Biochemist: A histidine sits on a helix of nuclear transport factor 2 from Schistosomatidae, facing a nanobody. Both chains are numbered sequentially.

Target: MSNYMLYPENYHELGASFVTQYYHFMQVDRNSVDTFYHPQARMTYEGQEIVGKDKIAEKFRSLPANTIQIVTTSVDVHPCENSILILVRGQLKCDEDPILPFCEMFFLRKFGNCFLISDSMFRLSLHNF

Starting nanobody: QVQLVESGGGVVQAGGSLRLSCAASGSISGDSELAWYRQAPGNVRRLVAAIKYKKEKPNYEDSVRGRFTISRDNAENTVSLQMNSLKPEDTAIYYCNVITPKPFKEDGLPSWGQGTQVTVSS

This is the structural model for those sequences.
């Protein structure tokens, strides 16, 4: 019971700052974004499961976009033990393509004095009516 | 730990210029980046320009490239945004922030300041 309720007291600030930092680098230095990931991290990208920091870096390098602009519309942050769960809703624009809504989840685990992504999920929020 | 104060905003006619300044206090890592963001009425905050603490080629949002120049004064621990050829679409509250080194650490998390208002009239 008590261990389940232990969590970083400043989890809202941590989550908000992480989101700012992560999307900053996605926009200005995408090749360095892998440094946010644990070496054994798992990412699901549009249903494709990718395991390992190096393979995640490869995925980001392979994205067919020269420029990516990102804005976040909402950020939800929950503590979970000594970890942080983050849900992001936002919009992205690749090059001159149409703006696409997305959602992305991050699970940040604490390793020493650092937080690293152990798990993430990314989905375009597309609908056909 | 790191405190950021924006200044230099104001009202200017379209085609005019303004120079924004951001004074940083506290410790800033040598591999940090400094960035300007803006938030127009009814919109979300978005990145405008960024520059590494150790100067290299700056990065700009497409809509401001060629018009805005980000620069850093290490002696004054400030970052500036020179805004030329201003358009009504540039009307926003402008914020600066520091982007911490990787991996992400919880110590010294920066927070958003109050920003500085820029209003461009037609």
């Amino acid at each position: 019971m008590s261990n389940y309720m232990l969590y970083p007291e400043n989890y809202h600030e941590l989550g908000a700052s992480f989101v700012t930092q992560y999307y900053h680098f996605m926009q200005v230095d995408r090749n360095s974004v892998d440094t946010f990931y644990h070496p054994q991290a798992r990412m699901t990208y549009e249903g494709q499961e990718i395991v390992g920091k190096d393979k995640i870096a490869e995925k980001f390098r392979s994205l067919p976009a020269n420029t990516i602009q990102i804005v976040t519309t909402s950020v939800d942050v929950h503590p979970c033990e000594n970890s942080i769960l983050i849900l992001v809703r936002g919009q992205l624009k690749c090059d001159e393509d149409p703006i696409l809504p997305f959602c992305e989840m991050f699970f940040l685990r604490k390793f020493g004095n650092c937080f690293l992504i152990s798990d993430s999920m990314f989905r375009l929020s597309l609908h056909n009516f | 730990q790191v405190q950021l104060v924006e200044s230099g905003g104001g009202v200017v006619q379209a085609g005019g210029s303004l120079r924004l300044s951001c004074a940083a206090s506290g410790s800033i890592s040598g591999d940090s980046e400094l960035a300007w963001y803006r938030q127009a009425p009814g919109n979300v905050r978005r990145l405008v320009a960024a520059i590494k603490y150790k100067k290299e080629k700056p990065n700009y949002e497409d809509s401001v490239r060629g018009r805005f120049t980000i620069s850093r004064d290490n002696a004054e621990n400030t970052v500036s945004l020179q805004m030329n050829s201003l358009k009504p679409e540039d009307t926003a509250i402008y914020y600066c922030n520091v982007i911490t080194p990787k991996p992400f650490k919880e110590d010294g998390l920066p927070s958003w300041g109050q920003g500085t208002q820029v209003t461009v009239s037609s």

What surrounds that histidine?

Structural biologist: The target's H24 shares its helix with L14, S17, F18, T20, Q21 and F25, and the site extends to a strand carrying C114 and F115. All structures and binding effects here are model predictions, and experiments might disagree.

Biochemist: What does I99V do in the binder's CDR3?

Structural biologist: I99 rests against the target's Q21, H24 and F25, and shortening it is predicted to be neutral. Valine loses Q21 but keeps both rings, which may be enough. I99 stays.

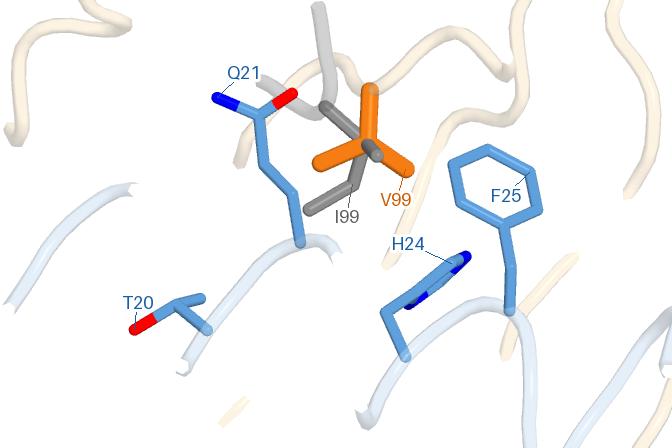
I99V beside target T20, Q21, H24 and F25, with the old side chain gray, the new one orange and target residues blue. These views use one predicted model apiece and draw its polar contacts as dashes; the discussion ignores those that don't recur across predictions.

Biochemist: And T100P, next door?

Structural biologist: T100 hydrogen-bonds to the target's Q21 through both backbone and side chain. Proline brings a large predicted gain and is carried forward. The backbone bond survives, the binder's P101 adds another to Q21, and its E106 pairs backbones with target N113. Proline probably stiffens the loop in a suitable shape.

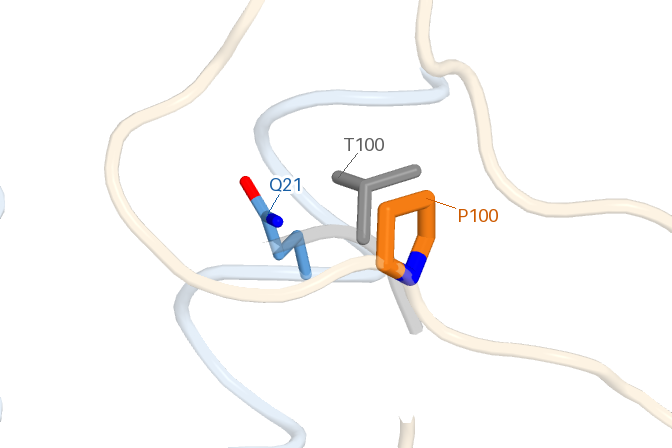
T100P beside target Q21.

Biochemist: What about P100Y/F104P?

Structural biologist: P100 bonds to the target's Q21, while F104 nestles among L14, S17, F18, L108 and F115, pairing backbones with F115. This variant comes out far behind in the prediction, with no reliable placement of the binder. Proline lacks the amide hydrogen for backbone pairing, and tyrosine may loosen the loop, but their effects cannot be separated.

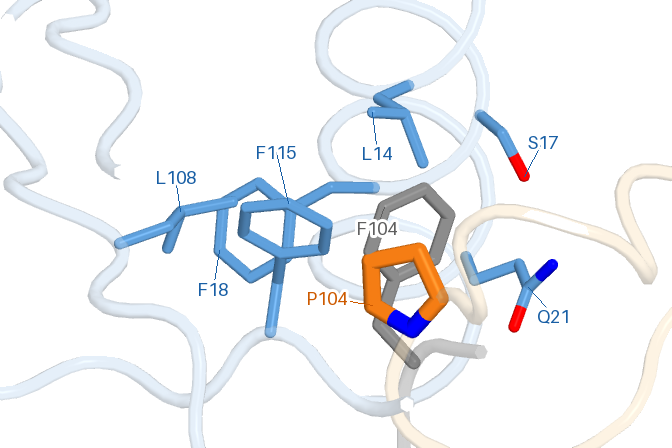
F104P amid target L14, S17, F18, Q21, L108 and F115.

Biochemist: How does I99L fare?

Structural biologist: I99 lies against the target's Q21, H24 and F25. With leucine, predicted affinity falls. The side chain trades F25 for T20, and the binder's E33 loses its hydrogen bond to H24. Branching near the backbone, shared by isoleucine and valine, may fit better.

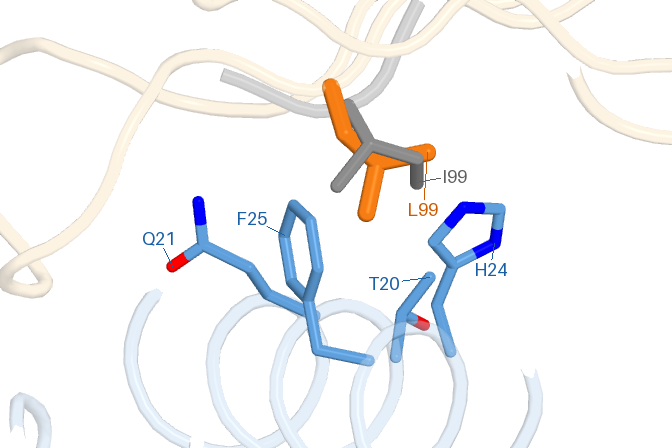
I99L beside target T20, Q21, H24 and F25.

Biochemist: And F104L?

Structural biologist: F104 occupies the largely hydrophobic pocket between the target's helix and F115. Leucine is predicted to be tolerated, though it is not adopted. It loses target L108 but keeps the other contacts and the backbone pairing, so an aromatic ring seems dispensable.

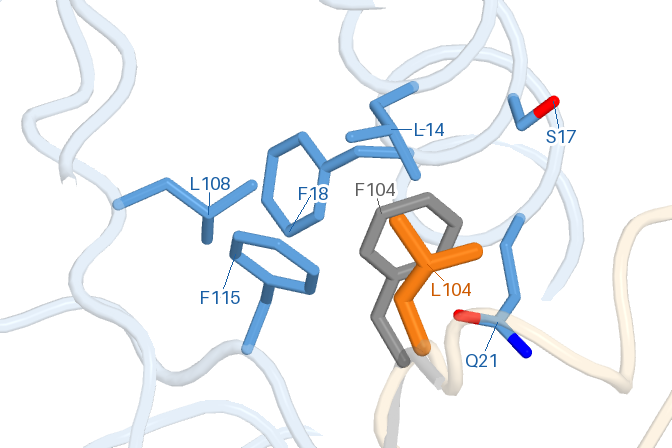
F104L amid target L14, S17, F18, Q21, L108 and F115.

Biochemist: What happens with P110G, late in CDR3?

Structural biologist: P110 leans on the target's S17 and T20, and replacing it gives a predicted loss. Glycine only grazes S17, while the binder's D107 loses its bond to N113 and W112 leaves T20. Lost surface and added flexibility could both contribute.

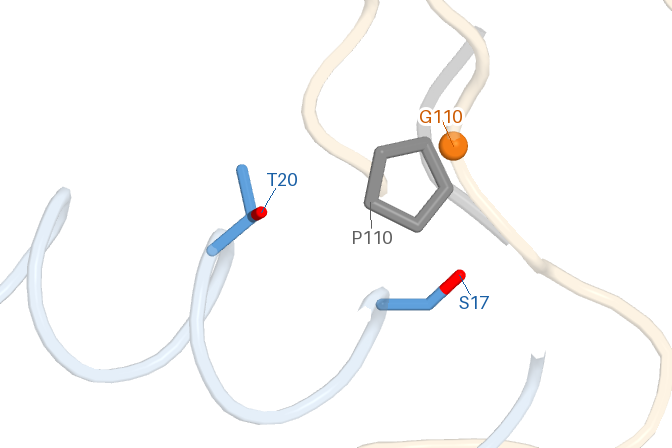
P110G beside target S17 and T20.

Biochemist: Suppose A50H in CDR2 accompanies the leucine, as A50H/I99L?

Structural biologist: A50 just brushes the target's H24 and V28, and I99 meets Q21, H24 and F25. The pair is predicted to be severely damaging. Histidine presses against H24 and V28, and leucine keeps isoleucine's partners, but the binder's N59, L109 and P110 lose contacts. Since I99L alone costs less, histidine probably adds crowding.

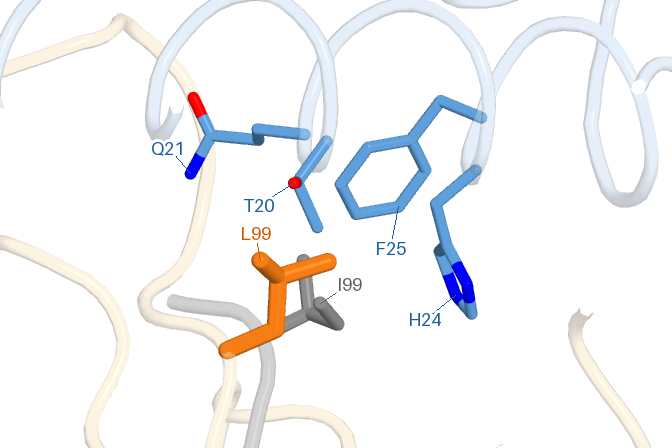
I99L, from A50H/I99L, beside target T20, Q21, H24 and F25.

Biochemist: What about E33S in CDR1?

Structural biologist: E33 hydrogen-bonds to the target's H24 and touches both it and F25. Serine comes out ahead in the prediction and joins P100 in the best design so far. The contacts are unchanged and do not explain why; perhaps a small hydroxyl makes the bond without burying a charge.

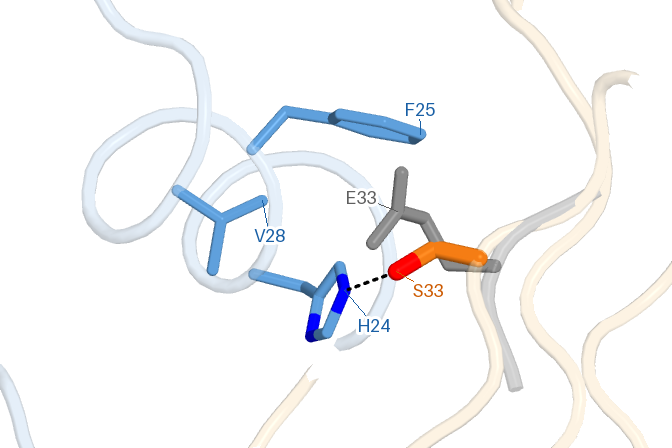
E33S beside target H24, F25 and V28.

Biochemist: And P103A/F104V?

Structural biologist: P103 touches the target's T35 and C114, and F104 touches L14, S17, F18 and F115. Predicted affinity holds steady, so neither change is kept. Alanine meets C114 and L116; valine retains L14, F18 and the backbone pairing with F115. New bonds from the binder's framework D62 to Q69 and K93 may offset lost bonds to Q21.

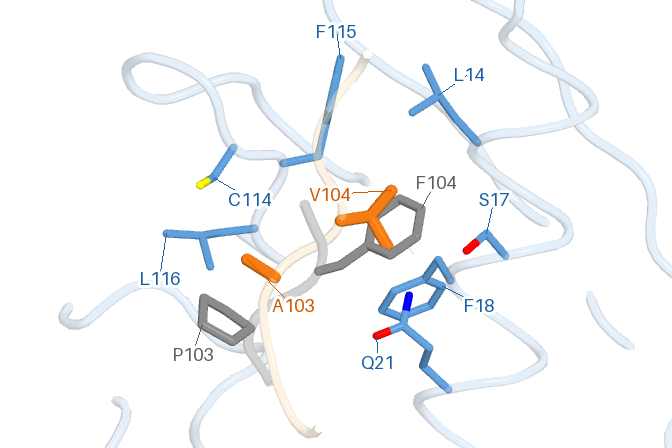
P103A/F104V near target L14, S17, F18, Q21, C114, F115 and L116.

Biochemist: How about K102G/F104L?

Structural biologist: K102 lies along the target's F25, S32, T35 and F36, bonding to S32 and forming a salt bridge with D29; F104 fills its pocket. The pair is predicted to be beneficial, and both changes are carried forward. Glycine's backbone bonds to T35, leucine keeps the pocket contacts, and the binder's K52 reaches D29. F104L is neutral in the earlier background, which hints that glycine helps the loop settle, although K102G never appears alone.

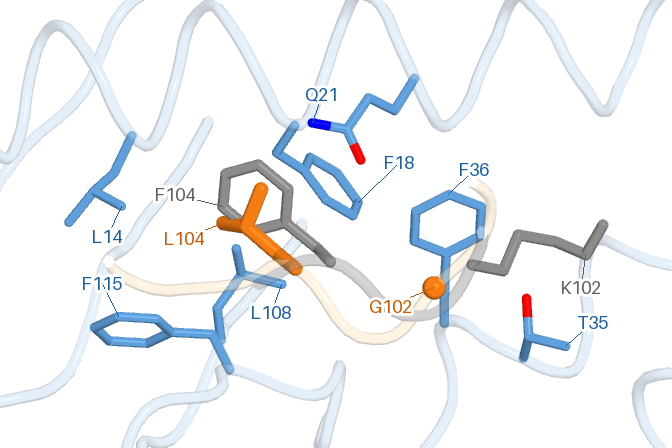
K102G/F104L near target L14, F18, Q21, T35, F36, L108 and F115.

Biochemist: What does L109R do?

Structural biologist: L109 covers the target's E13, L14 and S17. Arginine is predicted to be neutral and is not retained. It forms no salt bridge with E13, but its long stem may stand in for leucine against L14 and S17.

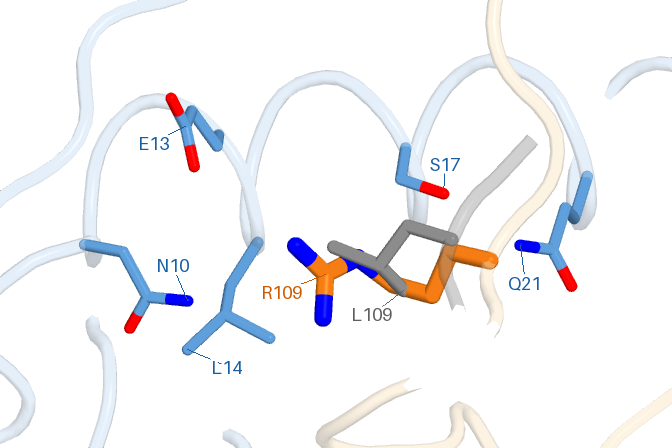
L109R near target N10, E13, L14, S17 and Q21.

Biochemist: And the same substitution as L104R?

Structural biologist: L104 sits among the target's L14, S17, F18 and F115. Here arginine comes out behind in the prediction. It bonds to S17 and keeps the backbone pairing, but both it and the binder's L109 lose L14. A charge is probably costly in this greasy pocket.

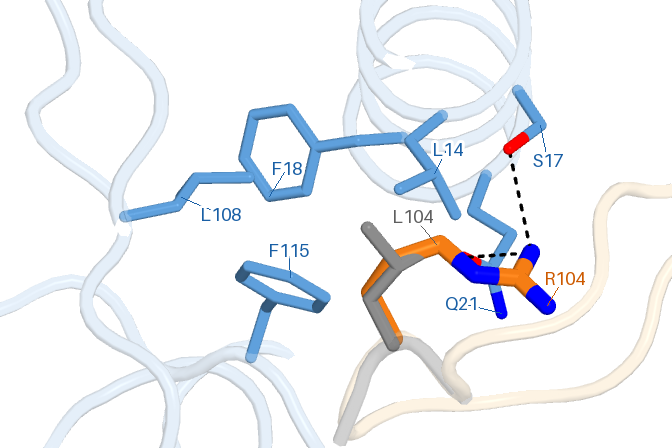
L104R amid target L14, S17, F18, Q21, L108 and F115.

Biochemist: What about S33M/K105H?

Structural biologist: S33 hydrogen-bonds to the target's H24, while K105 only skims L14, N113 and C114. The result is a predicted loss. Histidine settles on C114 and methionine reaches V28, but the bond to H24 disappears, as does the binder's Y37 contact there. That may be the cost, though either change could be responsible.

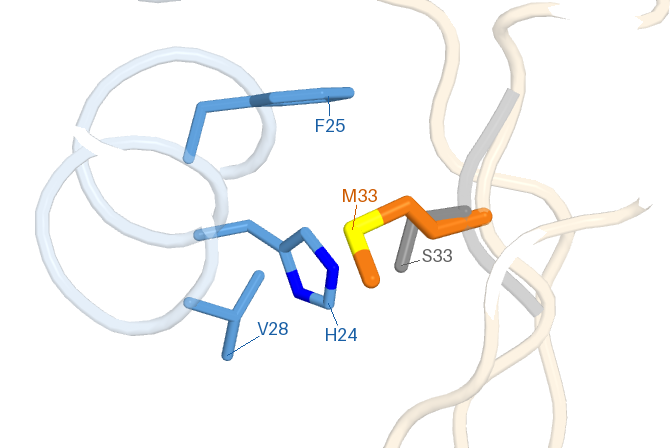
S33M beside target H24, F25 and V28.

Biochemist: And P110L?

Structural biologist: In the best design so far, P110 makes only glancing contact with the target's S17 and Q21. Leucine leaves predicted affinity about level, so proline remains. It lies against T20 and Q21 and bonds to S17 through its backbone, perhaps making up for lost rigidity as glycine cannot.

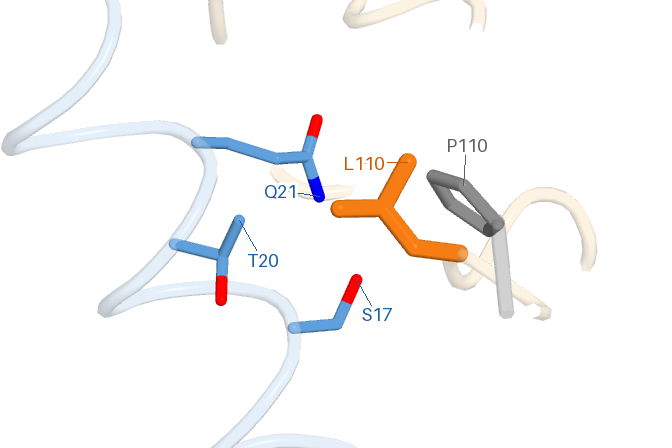
P110L beside target S17, T20 and Q21.

Biochemist: What does S33A/E106K do?

Structural biologist: S33 bonds to the target's H24, and E106 forms a salt bridge with K110 while touching N113 and F115. Together the changes are predicted to be deleterious. Alanine loses the hydrogen bond, and lysine keeps the N113 backbone pairing but puts positive charge beside K110. Either could explain the loss.

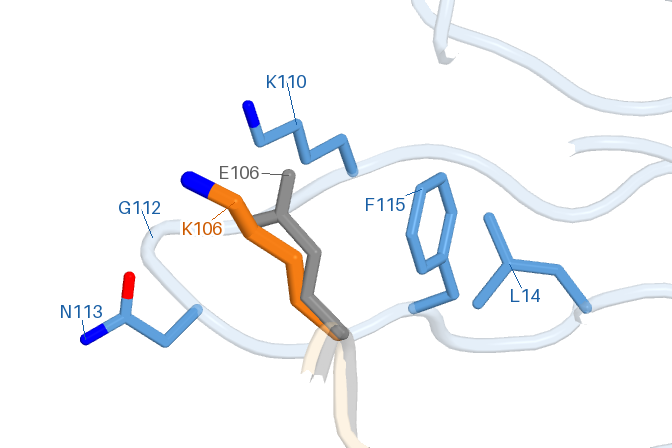
E106K near target L14, K110, G112, N113 and F115.

Biochemist: Which design is best overall?

Structural biologist: E33S/T100P/K102G/F104L, with a confidently modelled interface and a large predicted gain over the start.

Final nanobody: QVQLVESGGGVVQAGGSLRLSCAASGSISGDSSLAWYRQAPGNVRRLVAAIKYKKEKPNYEDSVRGRFTISRDNAENTVSLQMNSLKPEDTAIYYCNVIPPGPLKEDGLPSWGQGTQVTVSS

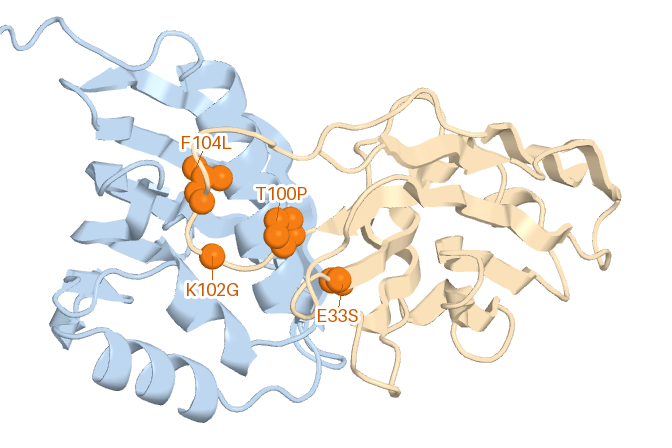
The final complex, with the target pale blue, the binder pale orange and side chains that differ from the start as orange spheres.

Biochemist: So what does this target want from a binder?

Structural biologist: The predictions favor a CDR3 spanning the target's helix and strand. Binder position 99 suits isoleucine or valine against H24 and F25, and 100 suits proline beside Q21. Position 104 wants a hydrophobic side chain near L14 and F18, with a backbone able to pair with F115. In CDR1, position 33 favors serine bonding to H24. Glycine at 102 and glutamate at 106, facing target K110, also look favorable, on evidence from paired changes.

They argue against leucine at 99, arginine at 104 and glycine at 110 and, less certainly, against bulk at 50, proline at 104, lysine at 106 or losing the hydrogen bond from 33.